The binder, an antibody Fv, covers a helical surface of a WXG100 family type VII secretion target from Micrococcaceae. Two stretches of the target form this surface, one near the N terminus and one toward the C terminus, and both mix hydrophobic side chains with charged and polar ones. All structures and binding outcomes described here are computed, not measured.

Target sequence: MFELSSLRFSVESYIHSVSAMVTDVEAAHAAVNRCQIPDWKGQAKRRYDAARDEASQTMYRTQQSLHDLLACASAALRAIEDQHVRQISGLDLTGVR

Starting design: VH: QVQLQESGPGLVKPSETLSLTCTVSGFSISEYWWHWVRQAPGKGLEWLGVIYGGVNTKYNTPFTSRLTISVDTSKNQFSLKLSSVTAADTAVYYCARSGFLAFDHWGQGTLVTVSS VL: EIVLTQSPDFQSVTPKEKVTITCRASQSVAMTLHWYQQKPDQSPKLLIKHISTLQSGIPSRFSGSGSGTDFTLTINSLEAEDAATYYCQQWLGAYSTFGQGTKLEIK

Backbone model:
């Protein structure tokens, strides 16, 4: 009982922490993409644009990784819920009803 | 059985602070996430915020400067304070519990009217 | 913020007919989409959580489906007591949001 409830709470907290990180990375990604100087030309500008594009790609990959973590955590929460239902329904013969 | 009951004044003057308490029975307040949701007359449901782990809060963006949610573990209660209210804050206020990310228990709701 | 848009806003329905209510999310909510029923002067009641999981004590005529951004609540044979307002809700991100509601009335 305490173990499943504590684990549920921890996974819920993890999901909301990762979701907040997704929001922050999405905002940073949009801000980086807005850092454009349309009338600037030359080699310094090309180096600036390349660096911005690299930062943007890194943020996109980070977003993908965070979404993968959310998918895994959501699946874990569902597994905890299934075990919780089994425990209160008495499907575990060694458990407390 | 988990039961939630809102209590507090039903009439609040403009510019004052709306204060409500939710009393929880049937389970420890420390094991779940506790929410305030409101519903203006004839309107839909609006999530205000949540408290969890006794002290951790998250507030809906329009309310971040005016809303405080707190817990009194010894009384198994959590509370809402909404400062600087206007007529737009007139609503039925619900407390709710969430488990597995869904609001599985709700209080009966209490109407708070903001009027002179 | 994730915006949930329900359709229709209002529907007048004959008993025994099939009713479909849709909820469209502004971005993916994965499995965190839930449905609530609210009868006049009552608190909301959780009907379905995680898209399709029917809650204990809810009649089997209610079902939920969908994925990604498009979700549906179905009442297969409407009963008179199903006259209520229905809300979808999500809580994947830092903030929870509700759809604007769908009110069902009986003809």
């Amino acid at each position: 009982m305490f173990e499943l409830s504590s684990l549920r709470f921890s996974v819920e907290s993890y999901i909301h922490s990762v979701s907040a990180m997704v929001t922050d990375v999405e905002a940073a990604h949009a801000a980086v993409n807005r850092c454009q100087i349309p009338d600037w030309k030359g080699q310094a500008k090309r180096r600036y644009d390349a660096a911005r594009d690299e930062a943007s790609q890194t943020m996109y990959r980070t977003q993908q990784s965070l979404h993968d973590l959310l998918a895994c955590a959501s699946a874990a929460l569902r597994a905890i819920e299934d075990q919780h239902v089994r425990q209160i329904s008495g499907l575990d013969l060694t458990g407390v009803r | 059985q988990v039961q939630l009951q809102e209590s507090g004044p039903g009439l609040v003057k403009p510019s004052e602070t709306l204060s409500l308490t939710c009393t929880v029975s049937g389970f420890s307040i420390s094991e779940y996430w506790w929410h305030w949701v409101r519903q203006a007359p004839g309107k839909g449901l609006e999530w205000l915020g949540v408290i969890y782990g006794g002290v951790n809060t998250k507030y809906n963006t329009p309310f971040t400067s005016r809303l405080t949610i707190s817990v009194d573990t010894s009384k198994n209660q959590f509370s809402l304070k909404l400062s600087s209210v206007t007529a737009a804050d007139t609503a039925v206020y619900y407390c709710a519990r969430s488990g597995f990310l869904a609001f599985d228990h709700w209080g009966q709701g209490t109407l708070v009217t903001v009027s002179s | 913020e994730i915006v949930l848009t329900q359709s229709p806003d209002f529907q007048s329905v004959t008993p025994k007919e099939k009713v479909t209510i849709t909820c469209r999310a502004s971005q993916s909510v994965a499995m965190t989409l839930h449905w609530y029923q609210q009868k006049p002067d009552q608190s909301p009641k959780l009907l379905i959580k995680h898209i399709s999981t029917l809650q204990s004590g809810i009649p089997s005529r209610f079902s939920g489906s969908g994925s990604g951004t498009d979700f549906t609540l179905t009442i297969n044979s409407l009963e008179a007591e199903d006259a209520a307002t229905y809300y979808c809700q999500q809580w994947l991100g830092a903030y929870s949001t509700f759809g604007q509601g769908t009110k069902l009335e009986i003809k």

Residues are numbered sequentially along each chain, not by an antibody scheme. In the starting design, the heavy-chain loops meet target Ser5, Arg8, Phe9, Glu12, Ser13 and His16, and CDR-H3 reaches across to target Leu77, Ile80 and Glu81. The light chain contacts target His16, Arg78 and Glu81. Each variant is made from and compared with the current lead, which is initially the starting design.

Light-chain W91G lowers computed binding. In the current lead, this CDR-L3 tryptophan rests against target His16, and with glycine the complex cannot be modelled reliably. Removing the side chain probably leaves the histidine uncovered and may loosen the loop.

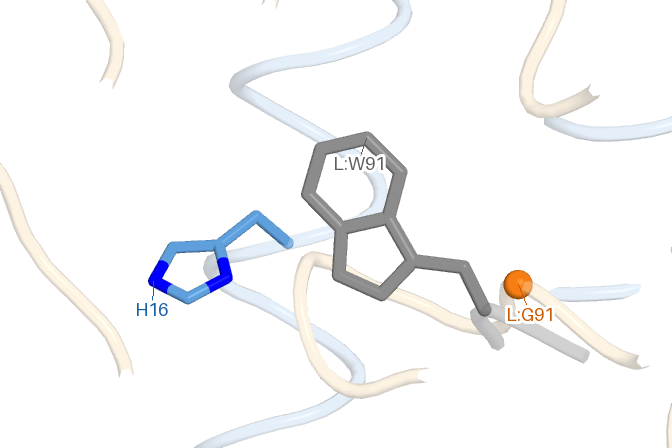
Light-chain W91G is shown beside target His16, with the old side chain in gray, the new residue in orange and the target in blue. In every panel, a dashed line is a polar contact in that particular model; a bond that most other predictions lack is treated as absent in the text.

Heavy-chain F100H has a strongly negative predicted effect. Phe100 in CDR-H3 spans both helical stretches, lying against target Arg8, Leu77, Ile80 and Glu81 while its backbone hydrogen-bonds to target Glu12. The variant has no dependable pose, but the smaller, more polar histidine ring is likely a poor partner for leucine and isoleucine.

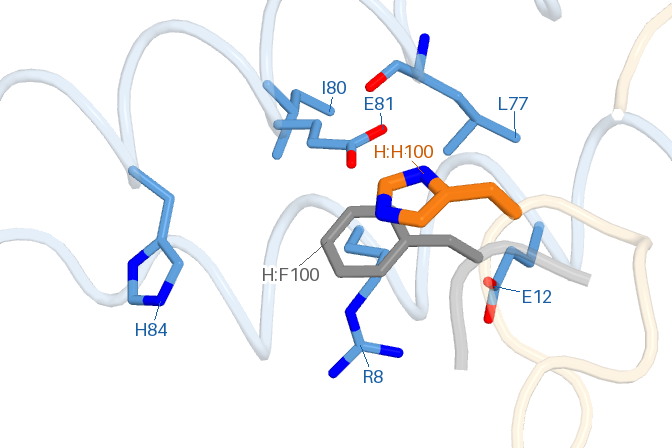
Heavy-chain F100H is shown among target Arg8, Glu12, Leu77, Ile80, Glu81 and His84.

With light-chain H50V, computed binding goes down sharply. His50 in CDR-L2 hydrogen-bonds to target Glu81, which a valine side chain cannot do. The variant's placement is uncertain, so the loss of a polar partner for that carboxylate is an inferred cause.

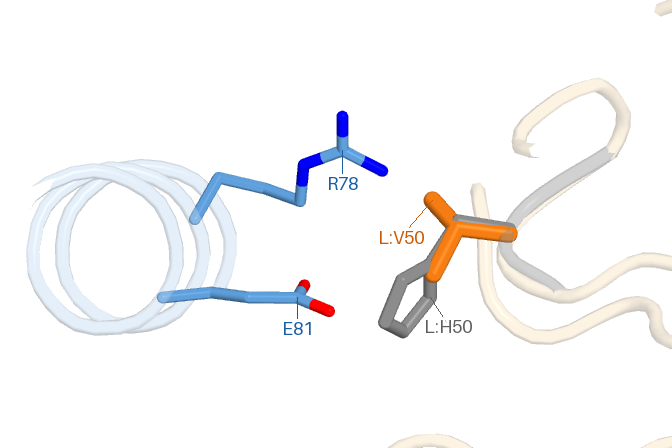
Light-chain H50V is overlaid on the earlier design's pose, near target Arg78 and Glu81.

The heavy-chain W33H variant is expected to be a weaker binder. Trp33 in CDR-H1 lies across target Phe9, Glu12, Ser13 and His16 and hydrogen-bonds to that glutamate. Histidine keeps a ring and a possible hydrogen-bond donor but probably covers too little of the helix; its own contacts cannot be assigned with confidence.

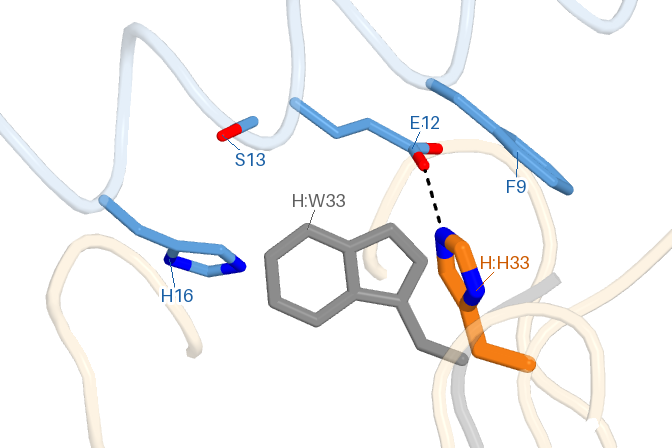
Heavy-chain W33H is shown against target Phe9, Glu12, Ser13 and His16.

Heavy-chain Y32T underperforms by a wide margin in silico. Tyr32 in CDR-H1 leans on target Arg8, and aromatic rings generally pair well with arginine's flat, positive end. No trustworthy structure emerges for the variant, but threonine is plausibly too short to take over this contact.

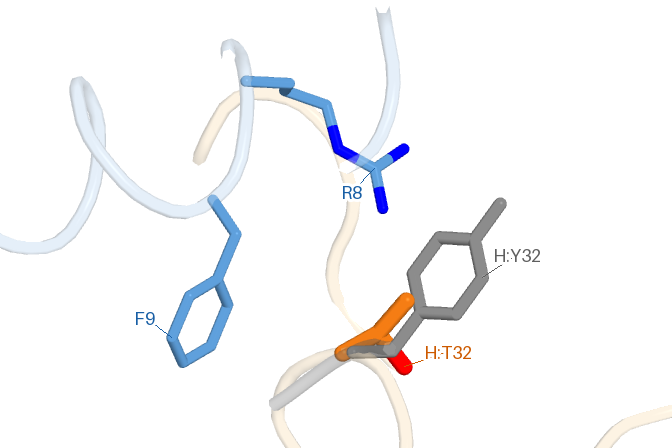
Heavy-chain Y32T appears beside target Arg8 and Phe9.

Combining heavy-chain Y32R with light-chain T53A gives a much weaker predicted binder, with no settled binding geometry. The first substitution replaces the ring beside target Arg8 with a like charge. The second removes a CDR-L2 threonine that has no stable target contact. Repulsion is a reasonable explanation, although the two effects are not separated.

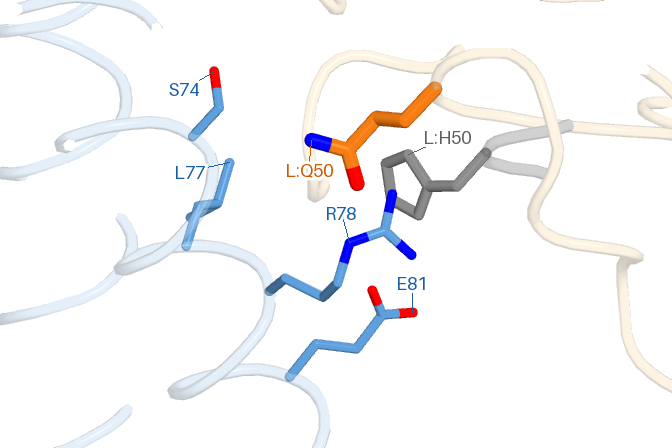
Light-chain H50Q is shown with target Ser74, Leu77, Arg78 and Glu81.

That CDR-L2 position, light-chain 50, is also tested as H50Q, immediately before the Y32R combination, and the predicted effect is negative, though milder than for valine. Glutamine could in principle replace the histidine's hydrogen bond to target Glu81, which may explain the smaller loss, but its pose is too uncertain to confirm this.

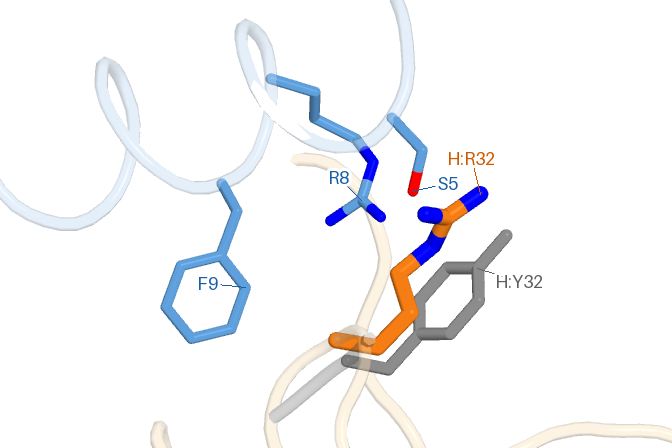
Heavy-chain Y32R is overlaid on the earlier design's pose, near target Ser5, Arg8 and Phe9.

Heavy-chain Y32E together with light-chain G93D leaves computed binding about the same. Heavy-chain Glu32 trades the tyrosine's packing for a salt bridge with target Arg8, while light-chain Asp93 keeps the backbone hydrogen bond to target His16. Light-chain Lys49 gains packing against target Glu81. However, target Arg8 loses its backbone hydrogen bond with heavy-chain Glu31 and now sits near the positive heavy-chain Arg97. Gains and losses may cancel, and neither substitution is kept.

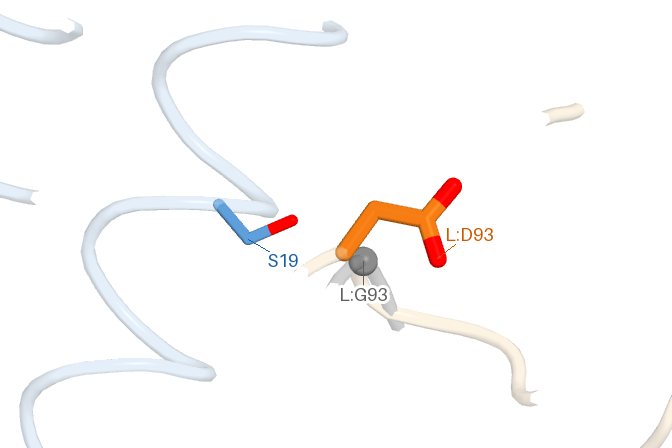
Light-chain G93D is shown next to target Ser19.

Light-chain T32L raises computed binding. The CDR-L1 threonine has no consistent contact with the target, whereas leucine just reaches target Ile15 and Ser19. Light-chain Thr53 also gains a hydrogen bond to target Arg78. A longer nonpolar side chain plausibly suits the isoleucine, though so light a touch may not explain the whole gain. This variant becomes the current lead.

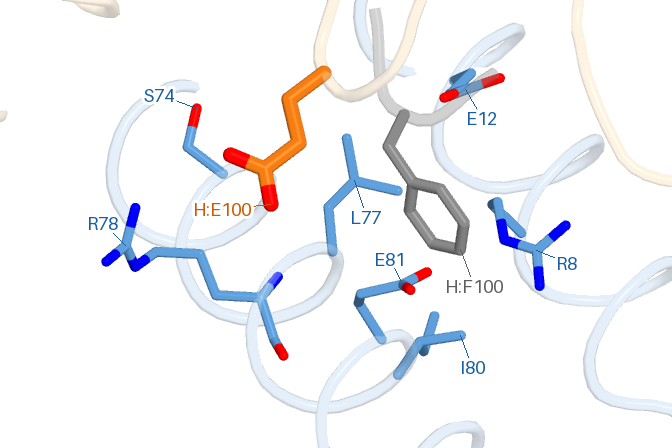
Heavy-chain F100E is shown among target Arg8, Glu12, Leu77, Ile80 and Glu81.

Heavy-chain F100E and F100S, tested separately and in that order on the starting design before T32L, each send computed binding far down. Neither yields a reliable complex. Both remove the ring that covers target Leu77 and Ile80. Glutamate would also bring negative charge near target Glu12 and Glu81, while serine is presumably too small and polar to fill the space.

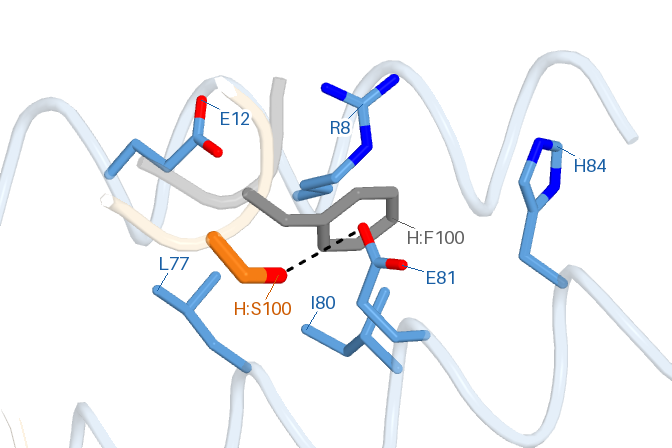
Heavy-chain F100S appears with target Arg8, Glu12, Leu77, Ile80, Glu81 and His84.



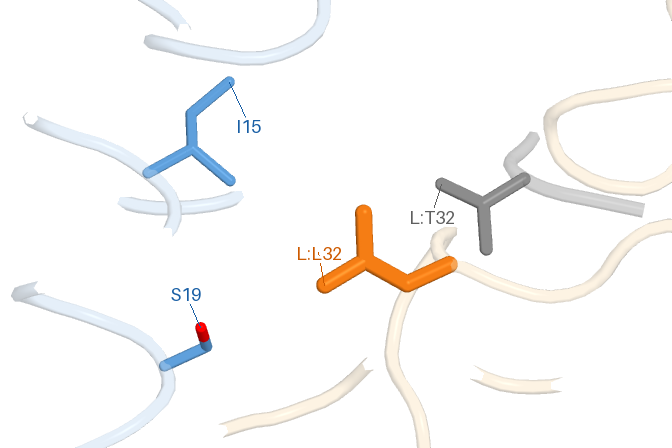
Light-chain T32L is shown beside target Ile15 and Ser19.

On the current lead, which carries light-chain T32L, heavy-chain W33T has a strongly negative predicted effect. The variant cannot be placed with confidence. A small branched side chain is unlikely to reproduce either the indole's coverage from target Phe9 to His16 or its hydrogen bond to target Glu12.

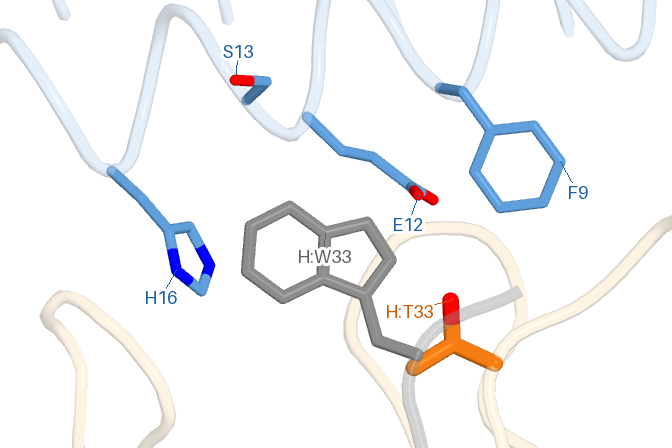
Heavy-chain W33T is shown facing target Phe9, Glu12, Ser13 and His16.

Heavy-chain F100Y with light-chain L92V performs on a par with the current lead in silico. Tyrosine retains the contacts with target Arg8, Leu77 and Glu81 and the backbone hydrogen bond to target Glu12, but not the contact with target Ile80. In CDR-L3, the leucine's packing against target Ser19 and Thr23 gives way to a hydrogen bond from the valine's backbone to that serine. Light-chain Thr53 loses its bond to target Arg78. A six-membered aromatic ring seems to preserve most of the CDR-H3 fit, but neither substitution is carried forward.

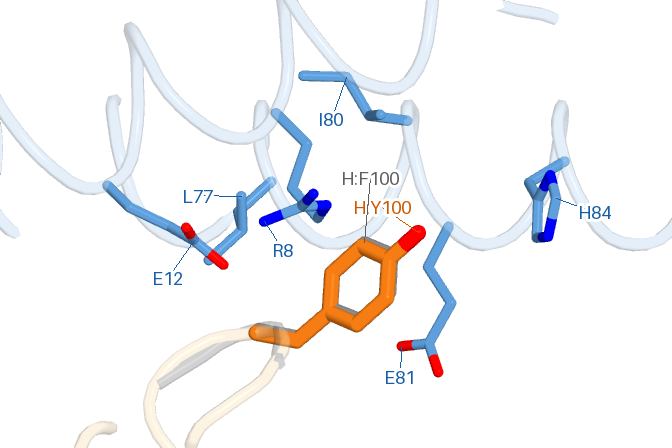
Heavy-chain F100Y is shown among target Arg8, Glu12, Leu77, Ile80, Glu81 and His84.

Light-chain M31F/L92Q is expected to be a stronger binder. Met31 in CDR-L1 only grazes target Ser74 and Arg78, whereas phenylalanine settles against target Ile15, Leu70 and Ser74. In CDR-L3, Gln92 replaces the leucine's packing with hydrogen bonds to target Thr23 and the backbone of target Ser19. Heavy-chain Leu101 loses its contact with target Leu77. The ring appears to suit a largely nonpolar patch and the amide a polar one, but neither can be credited alone. Both substitutions join the current lead.

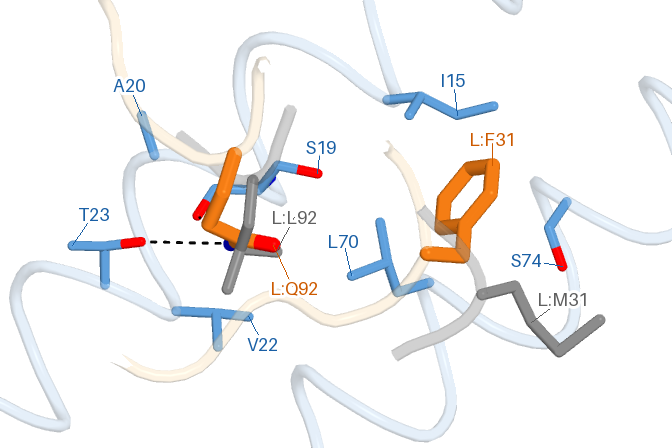
Light-chain M31F/L92Q is shown with target Ile15, Ser19, Thr23, Leu70 and Ser74.

Computed binding goes down with heavy-chain W33M. Methionine still touches target His16 but gives up the tryptophan's contacts with target Phe9, Glu12 and Ser13, including the hydrogen bond. Nearby, heavy-chain Leu101 gains a backbone hydrogen bond to target Glu12 and packing against target Leu77. Light-chain Phe31 also gains target Leu77 while losing target Ile15. These adjustments apparently do not make up for the missing indole.

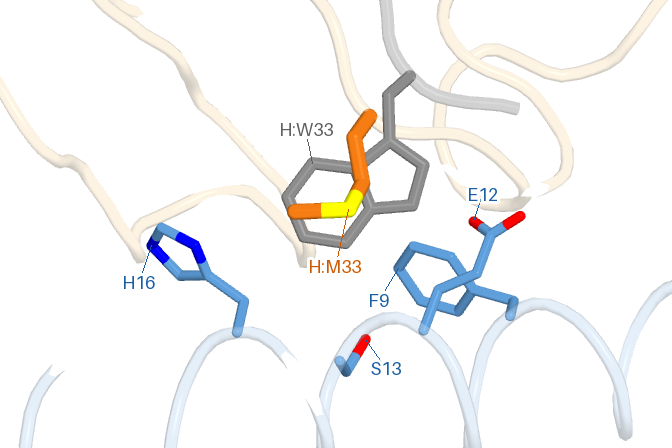
Heavy-chain W33M appears against target Phe9, Glu12, Ser13 and His16.

Heavy-chain W33F with light-chain S28D underperforms in silico. Phenylalanine covers the same target residues as tryptophan but has no donor for the hydrogen bond to target Glu12. In CDR-L1, Ser28 brushes target Glu26, while aspartate makes no lasting contact. The lost hydrogen bond, repulsion between the two acids, or both could be responsible.

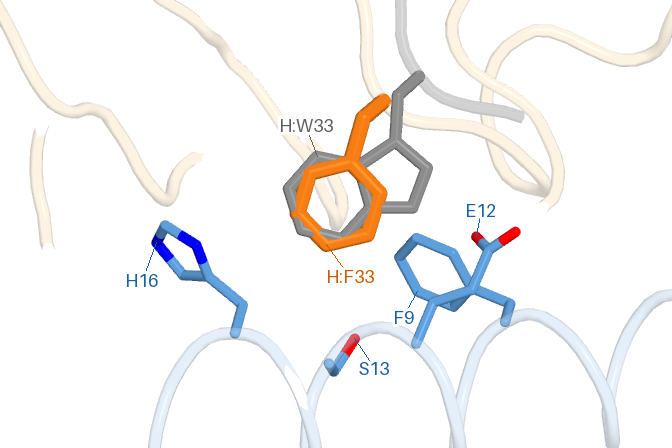
Heavy-chain W33F is shown with target Phe9, Glu12, Ser13 and His16.

For heavy-chain E31L, the predicted effect is neutral. This CDR-H1 position keeps its backbone hydrogen bond to target Arg8, and leucine adds packing against target Phe2, Ser5, Ser6 and Phe9. The contacts do not explain why the extra packing brings no benefit. The current lead retains glutamate.

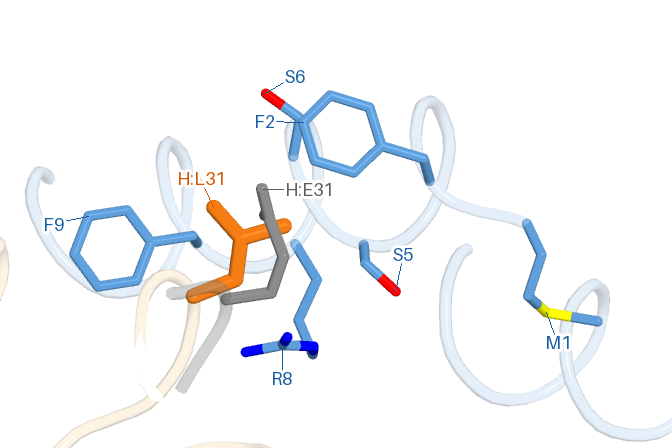
Heavy-chain E31L is shown near target Phe2, Ser5, Ser6, Arg8 and Phe9.

Light-chain W91E outperforms the current lead in silico. Glutamate lies against target His16 as tryptophan does, and adds a hydrogen bond to it through the binder's backbone. Heavy-chain Leu101 gains packing against target His16 and Leu77, and light-chain Gln27 gains a hydrogen bond to the backbone of target Thr23. Taken with the glycine variant, this suggests that the position needs a side chain against the histidine, but that one slimmer than tryptophan may let neighbouring loops settle closer. The substitution is kept.

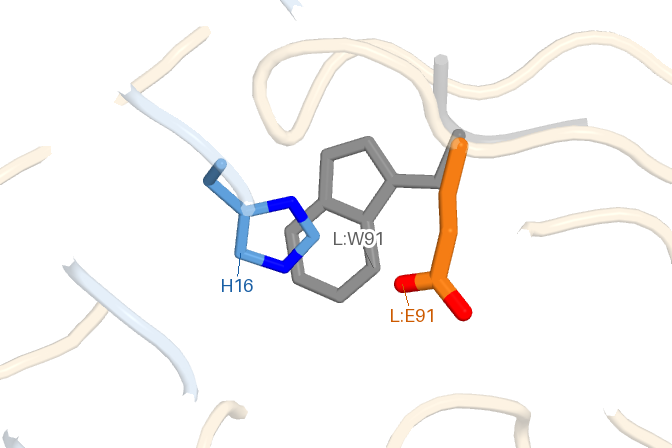
Light-chain W91E is shown beside target His16.

The best design overall carries light-chain M31F/T32L/W91E/L92Q with an unchanged heavy chain. It is predicted to be a much stronger binder than the starting design, and its interface is modelled with confidence.

Final design: VH: QVQLQESGPGLVKPSETLSLTCTVSGFSISEYWWHWVRQAPGKGLEWLGVIYGGVNTKYNTPFTSRLTISVDTSKNQFSLKLSSVTAADTAVYYCARSGFLAFDHWGQGTLVTVSS VL: EIVLTQSPDFQSVTPKEKVTITCRASQSVAFLLHWYQQKPDQSPKLLIKHISTLQSGIPSRFSGSGSGTDFTLTINSLEAEDAATYYCQQEQGAYSTFGQGTKLEIK

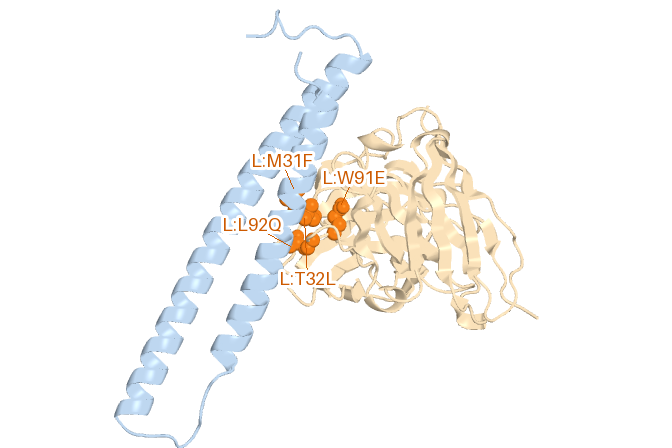
The whole final complex is shown with the target in pale blue, the binder in pale orange and the side chains that differ from the start as orange spheres.

Against this target, the predictions favor an aromatic core on the heavy chain. Heavy-chain position 33 does best with tryptophan, which both covers the helix from target Phe9 to His16 and hydrogen-bonds to target Glu12. Heavy-chain position 100 calls for a large, mostly nonpolar ring over target Leu77 and Ile80, with phenylalanine retained and tyrosine tolerated in a paired variant. Beside target Arg8, heavy-chain position 32 suits tyrosine and appears to accept glutamate.

On the light chain, the predictions favor hydrophobic side chains at positions 31 and 32 around target Ile15, glutamate at 91 against target His16, and glutamine at 92 near target Ser19, with positions 31 and 92 supported only as a pair. Histidine is preferred at light-chain position 50, although its bond to target Glu81 is not among the final contacts, where light-chain Lys49 pairs with that acid.

The choices to avoid, by these predictions, are smaller replacements for heavy-chain Trp33, small, acidic or strongly polar residues at heavy-chain 100, threonine and probably arginine at heavy-chain 32, valine or glutamine at light-chain 50, and glycine at light-chain 91.